# Swaps in a nanobody against an Actinomycetes carboxypeptidase regulatory-like domain-containing protein

Target sequence: MDEQMRGRVVDGAGRGVADATVMVLRAPGPVPDIAAVSDADGRFVFDSLPAGTYRLRAVGPDGRQGEADVTVPGSGEYQEGVIIRLSGPSAHY

Starting nanobody (both chains numbered sequentially): EVQLVESGGGQVETGGSLRLSCQASGSTFEDYYFAWFRQRPGKEREFVATITPSRGIPTYGSSVKGRFTISRDNAKSTVYLQMNSLKPEDTAVYYCYAVSEKDESWGQGTQVTVSS

Backbone model:
């Protein structure tokens, strides 16, 4: 059963990051050939993914990056959101 | 580690076309997502397009959708960006980017200048 996967891409301060590309680097079966782009609030969705564990990579518009592992539940269970935090500038270095 | 070399930049008039190439080496080409980013004068780098590893399914930034086409040729280990209907705001350095579970890399960039 394929499920919708929802999430947010956020910066180091937890603010949503628009125009980030979310890619699937690992999947329970063949890696789906898909990517998503985050909206103004950092939200993204993949509409139809088989149940299992995925590794997602997000790349922000300025090249900052983050990863998250997420499990899509089987048998029609609703997927809660995943958060991908980009490595971004903290207030200072 | 994957190495990326862009080419095909240059000067073109508004409304013209240009094709960028990104040659990849040093790793298995088919394992990578590829993307194009650009940096316009005085602006931060911005997303242009990405293409998935195996079937080559593209996604585009809103400012280039309908005008630009990303593609990949696995036999030549090359990613392309076909740019049509060019506008002065497309003037930028264009960067190729590759990412897989193993690593990621950026090219050095190629300049595109669109004259009015």

All structures and outcomes were computed, and none was measured experimentally.

## 1. I57N/E101V

I57N/E101V was predicted to leave binding about unchanged, so the starting design remained the reference, the best design so far. In CDR2, N57 gained a hydrogen bond to the backbone of target D33, but binder R55 lost its salt bridge to that residue. In CDR3, V101 replaced a salt bridge to target R26 with packing. Gains and losses may have cancelled.

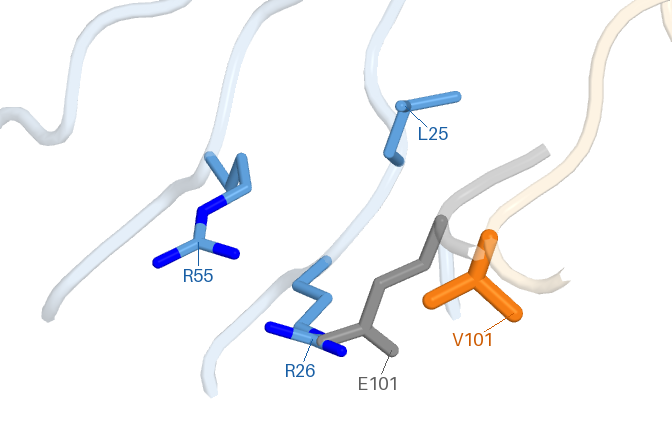
E101V near target L25, R26 and R55, with the old side chain gray, the new one orange and target residues blue. Throughout, dashed lines are the polar contacts of just the one model drawn; a bond that most other predictions lack is treated as absent in the text.

## 2. R55K/S100I

R55K/S100I was a predicted regression from the reference. Binder R55 had packed and formed a salt bridge at target D33, while S100 in CDR3 only grazed target L25. Lysine kept the charge, whereas isoleucine added branched bulk. The mutant could not be placed reliably, leaving the cause unresolved.

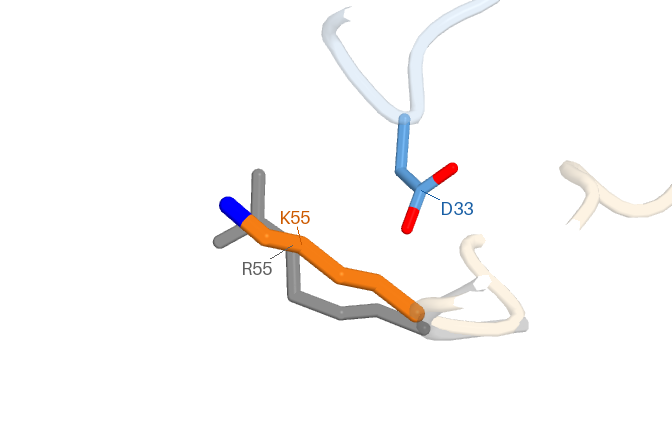
R55K near target D33, with the mutant laid onto the reference pose.

## 3. Y33R/G56A

When Y33R/G56A was introduced, the modelled complex was far weaker. Binder Y33 in CDR1 had packed against target M23 and L25 and hydrogen-bonded to the backbone of target V24 and I34; G56 in CDR2 only brushed target D33. No dependable pose emerged, but exchanging an aromatic ring for a flexible cation on a hydrophobic patch seemed the likelier cause.

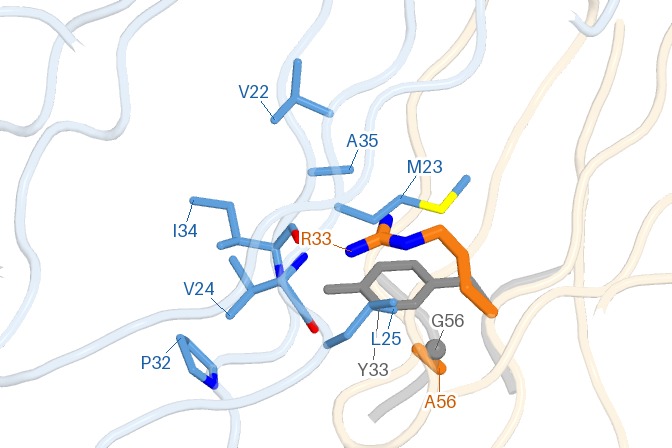
Y33R/G56A laid onto the reference pose, near target residues including M23, V24, L25 and I34.

## 4. Y33I/R55Y

With Y33I/R55Y, the binder's predicted engagement with the target was impaired. Isoleucine remained hydrophobic but lacked the reach and hydroxyl of binder Y33, and tyrosine at 55 removed the charge facing target D33. Either could have mattered, and the mutant's placement was uncertain.

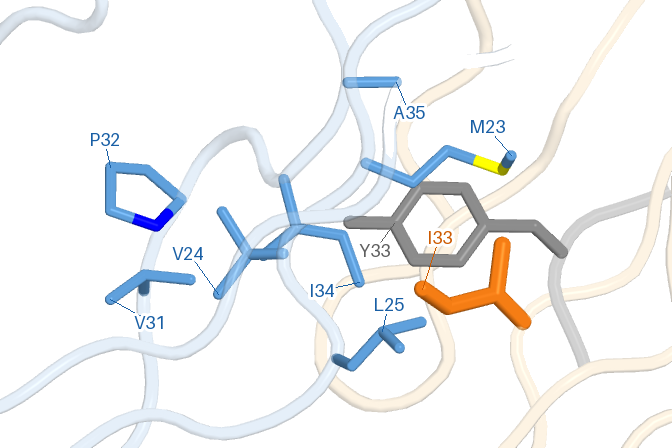
Y33I near target residues including M23, V24, L25 and I34.

## 5. T50Y/Y97S

Predicted affinity after T50Y/Y97S was greatly reduced. T50 in CDR2 had rested on target T21, while Y97 in CDR3 had packed on target V59 and Q65 and hydrogen-bonded to the latter. A large ring might have crowded the first site and serine left a gap at the second, although no credible pose was available to confirm either.

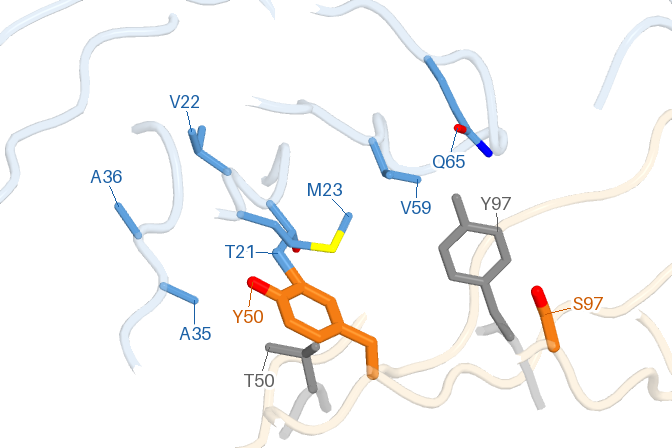
T50Y/Y97S near target residues including T21, M23, V59 and Q65.

## 6. V99P/E104D

V99P/E104D was predicted to strengthen binding and became the reference. In CDR3, P99 kept valine's packing on target M23 but not on target R57. The shorter D104 retained the salt bridge to R57 and gave up a hydrogen bond to target Q65.

Binder S100 gained a backbone hydrogen bond to target R57, and binder T59 added packing on target T21. Framework E44 exchanged an unfavorable proximity to target D62 for a salt bridge with target R64. Proline may have stiffened the loop in a useful shape, but the swaps were not separated.

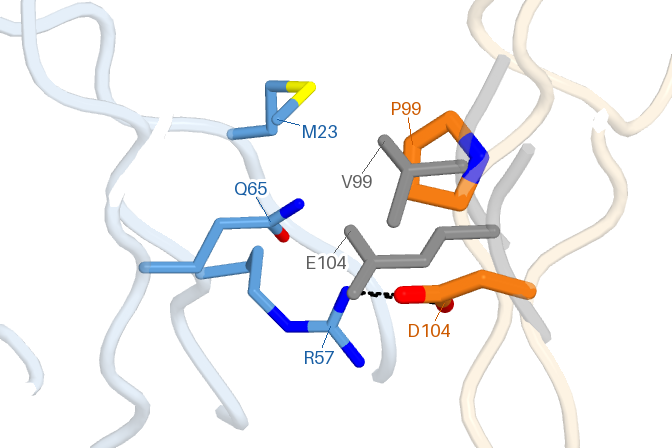
V99P/E104D near target M23, R57 and Q65.

## 7. G56Q/K102D

G56Q/K102D represented a predicted step back from the reference. Binder position 56 still only skimmed target D33, and position 102 in CDR3 had no lasting target contact with either charge. The contacts did not explain the loss.

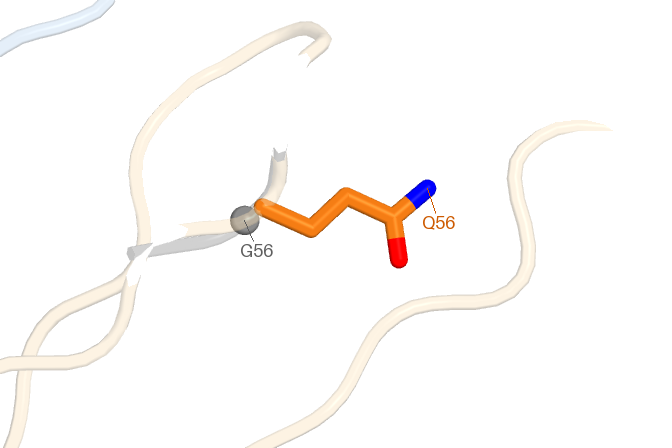
G56Q, with no target residue close enough to be drawn.

## 8. R55S/G56P

When R55S/G56P was introduced, the modelled complex was about as tight, and the reference stood. Binder S55 lost the salt bridge and packing at target D33 but hydrogen-bonded to it through both backbone and side chain. P56 made no persistent contact, while framework R45 gained packing on target Y93. A positive charge at binder position 55 thus appeared dispensable.

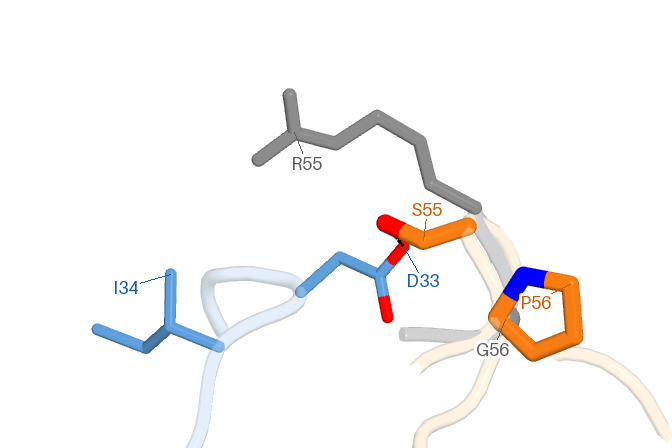
R55S/G56P near target D33 and I34.

## 9. S54K/S100E

With S54K/S100E, predicted engagement was impaired. In CDR2, K54 lost the backbone hydrogen bond that serine had made to target D33, while E100 preserved the one to target R57. Binder P99 gained packing on target L25, but Y97 lost it on target Q65. The losses may have outweighed the gain, since neither new charge found a salt bridge.

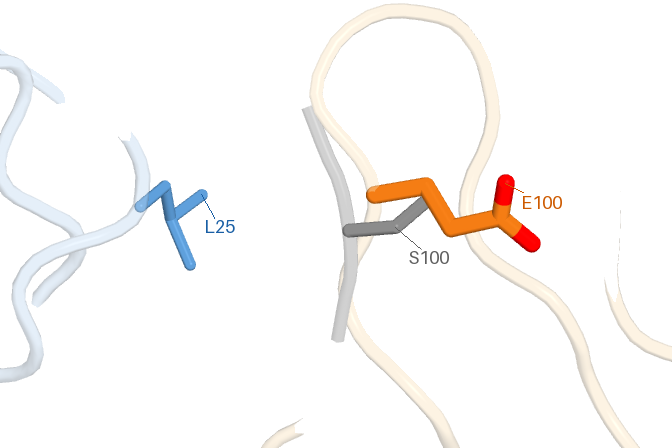
S100E near target L25.

## 10. R55Y/G56N

Predicted affinity after R55Y/G56N was reduced. Binder Y55 kept packing and a backbone hydrogen bond at target D33 but lost arginine's side-chain polar contacts, and N56 added little. Binder S54 gained packing on D33, while Y97 lost it on target Q65. Unlike serine earlier, tyrosine supplied no replacement hydrogen bond, which may have contributed.

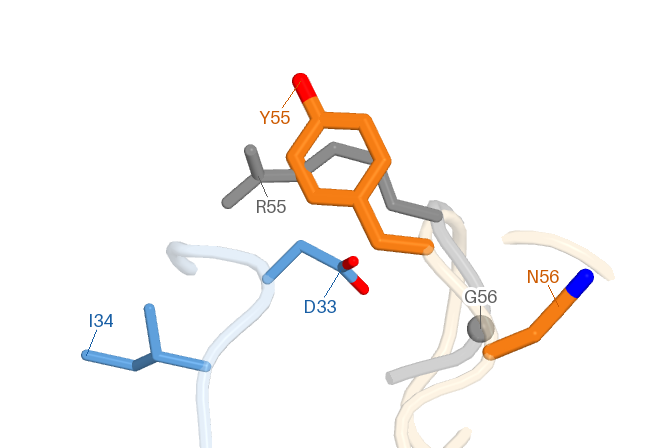
R55Y/G56N near target D33 and I34.

## 11. P53A/Y97D

P53A/Y97D was predicted to weaken binding severely. P53 in CDR2 had scarcely contacted target D33, whereas binder Y97 had hydrogen-bonded to target R57 and Q65 and packed on Q65. The mutant gave no trustworthy pose. Aspartate was plausibly too short to replace tyrosine, although losing proline could also have loosened CDR2.

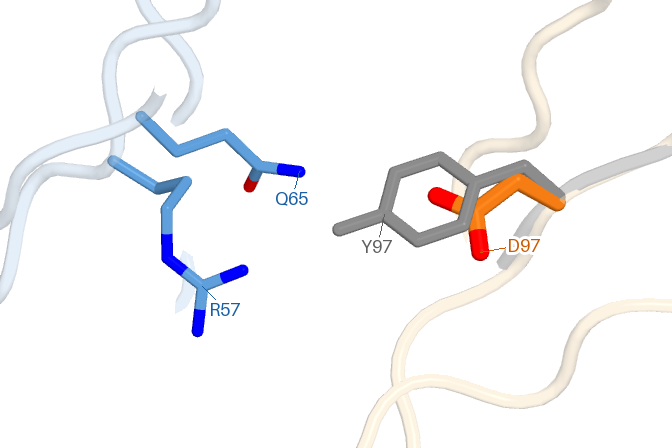
Y97D near target R57 and Q65, with the mutant laid onto the reference pose.

## 12. Y33K/T59V

Y33K/T59V was a large predicted regression. Lysine removed the binder ring lying across target M23, V24 and L25, while valine roughly preserved the shape of T59, the CDR2 residue on target T21 and V37. The pose was unresolved, but a cation on the hydrophobic strand was again the stronger suspect.

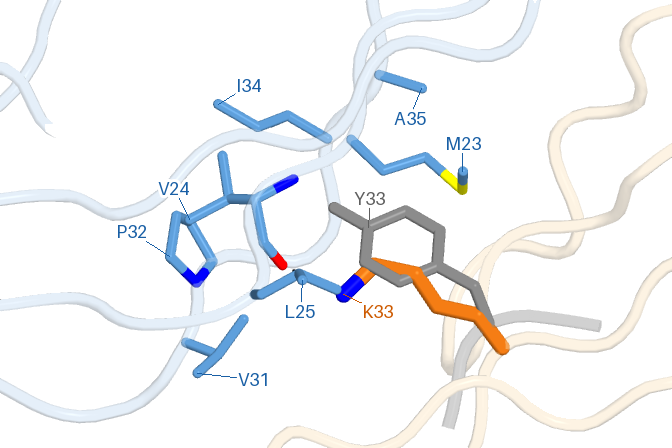
Y33K near target residues including M23, V24, L25 and I34.

## 13. R55K/E101D

When R55K/E101D was introduced, the modelled complex was tighter, and this mutant became the reference. Binder D101 kept the salt bridges to target R26 and R55 and, like P99, gained packing on target L25. The shorter acid may have let CDR3 settle closer.

Binder K55 retained packing and a backbone hydrogen bond at target D33 but no salt bridge, and binder E44 lost its bridge to target R64. Lysine was evidently tolerable here, though neither swap could be credited alone.

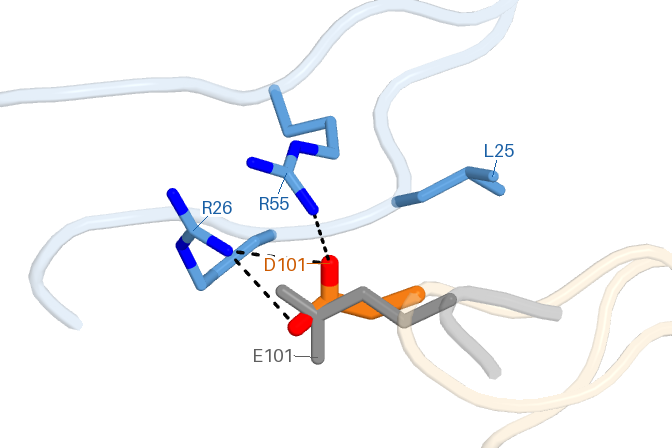
E101D near target L25, R26 and R55.

## 14. P99A/S100I

With P99A/S100I, predicted engagement was badly impaired. Binder A99 still touched target M23 but not L25, and I100 lost the backbone hydrogen bond to target R57. The pose shifted, rearranging the contacts of framework F37 and F47 and taking binder Y33 off target L25. Both swaps could have disturbed the shape of CDR3, and S100I had now featured in both a plain and a large predicted loss.

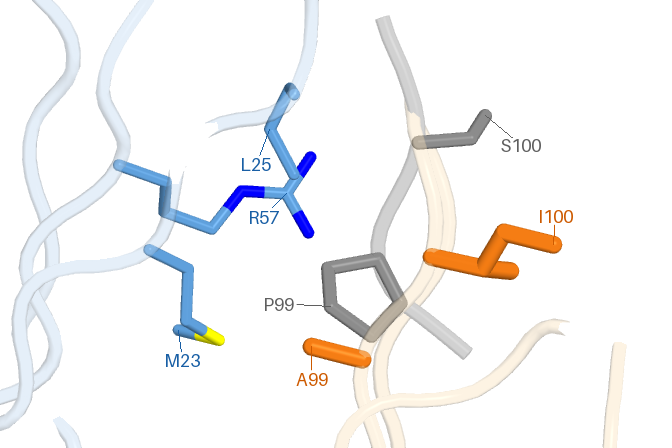
P99A/S100I near target M23, L25 and R57.

## 15. K55R/D104E

Predicted affinity after K55R/D104E was sharply reduced. Binder R55 recovered its salt bridge to target D33, and S54 gained a hydrogen bond there. However, E104 lost the bridge to target R57, and binder D101 lost packing on target L25. Glutamate had made that bridge in the starting design, so its extra length perhaps suited only the earlier CDR3.

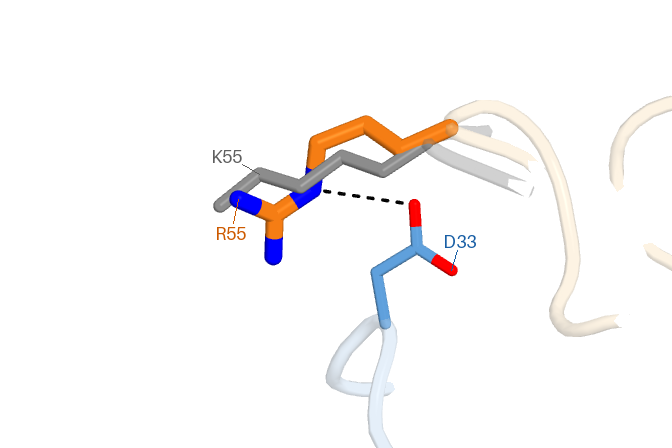
K55R near target D33.

## 16. E30S/S54R

E30S/S54R was predicted to strengthen binding and became the reference. Binder R54 exchanged serine's backbone hydrogen bond to target D33 for a hydrogen bond to the backbone of target V31. Binder Y33 gained packing on V31, and E44 formed hydrogen bonds with target S90.

Arginine's guanidinium may have offered a geometry that lysine had not. Position 30 in CDR1 made no stable contact in either form, but removing its charge could have helped indirectly.

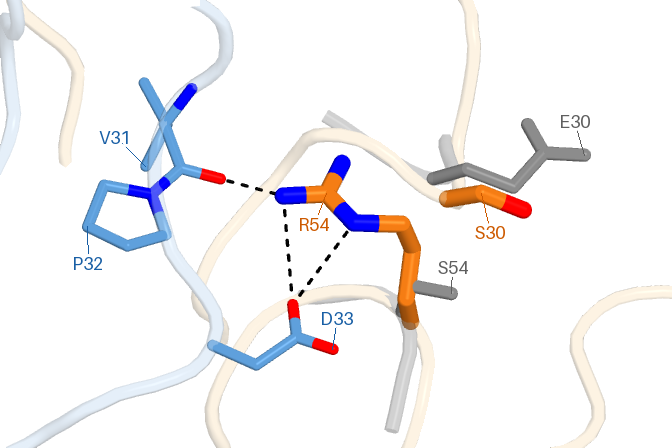
E30S/S54R near target V31, P32 and D33.

## 17. Y33D/Y97I

Y33D/Y97I was a predicted regression from the reference. At binder position 33, aspartate only grazed target M23, V24 and V31 and lost tyrosine's hydrogen bonds. I97 no longer engaged target R57 or Q65, and binder E44 lost its bonds to target S90. New contacts from binder P53, R54 and D101 apparently could not compensate for both rings.

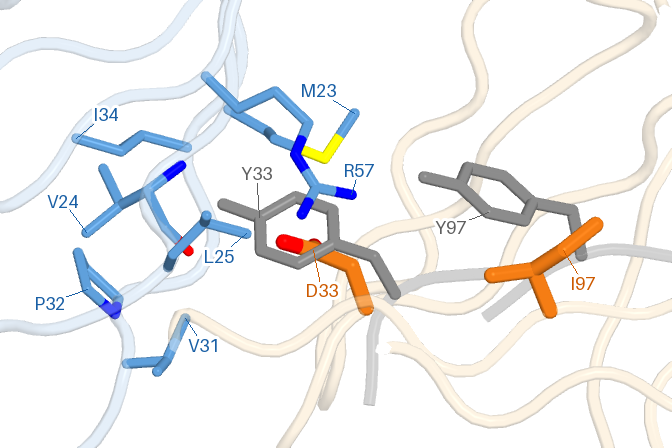
Y33D/Y97I near target residues including M23, V24, L25, V31 and R57.

## What the predictions favored

The best design was mutant 16, which carried E30S/S54R/R55K/V99P/E101D/E104D and was predicted to bind far better than the starting nanobody.

Final sequence: EVQLVESGGGQVETGGSLRLSCQASGSTFSDYYFAWFRQRPGKEREFVATITPRKGIPTYGSSVKGRFTISRDNAKSTVYLQMNSLKPEDTAVYYCYAPSDKDDSWGQGTQVTVSS

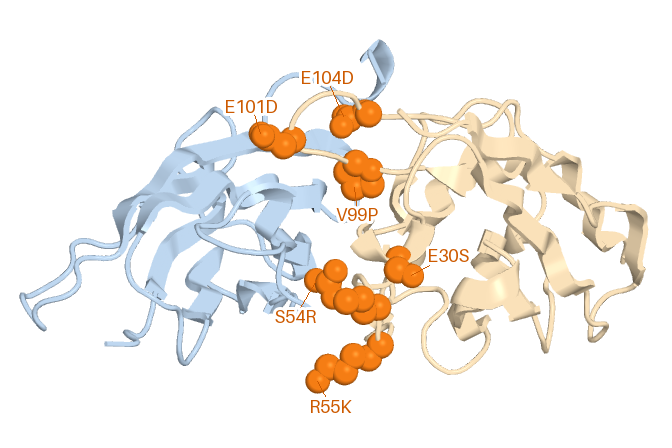
The final complex, with the target pale blue, the binder pale orange and side chains differing from the start as orange spheres.

The predictions favored tyrosines at binder positions 33 and 97. The first covered target M23, V24, L25 and V31 while hydrogen-bonding to the backbone, and the second engaged target R57 and Q65. In CDR3, they favored proline at 99 against target M23 and L25, serine at 100, and short acids at 101 and 104, facing target R26/R55 and R57 respectively.

In CDR2, hydrogen bonds to the target's V31–D33 loop, made by binder R54 and K55, appeared more useful than a salt bridge to D33. Binder T52 and T59 added packing, as did framework F37 and F47 around target V59, while binder E44 and R45 met target S90 and Y93.

Since swaps came in pairs, these preferences remained inferences. The predictions argued against replacing either tyrosine, whether with a charged, small or aliphatic residue, against isoleucine or glutamate at binder position 100, and against lengthening the acid at 104 in the final CDR3.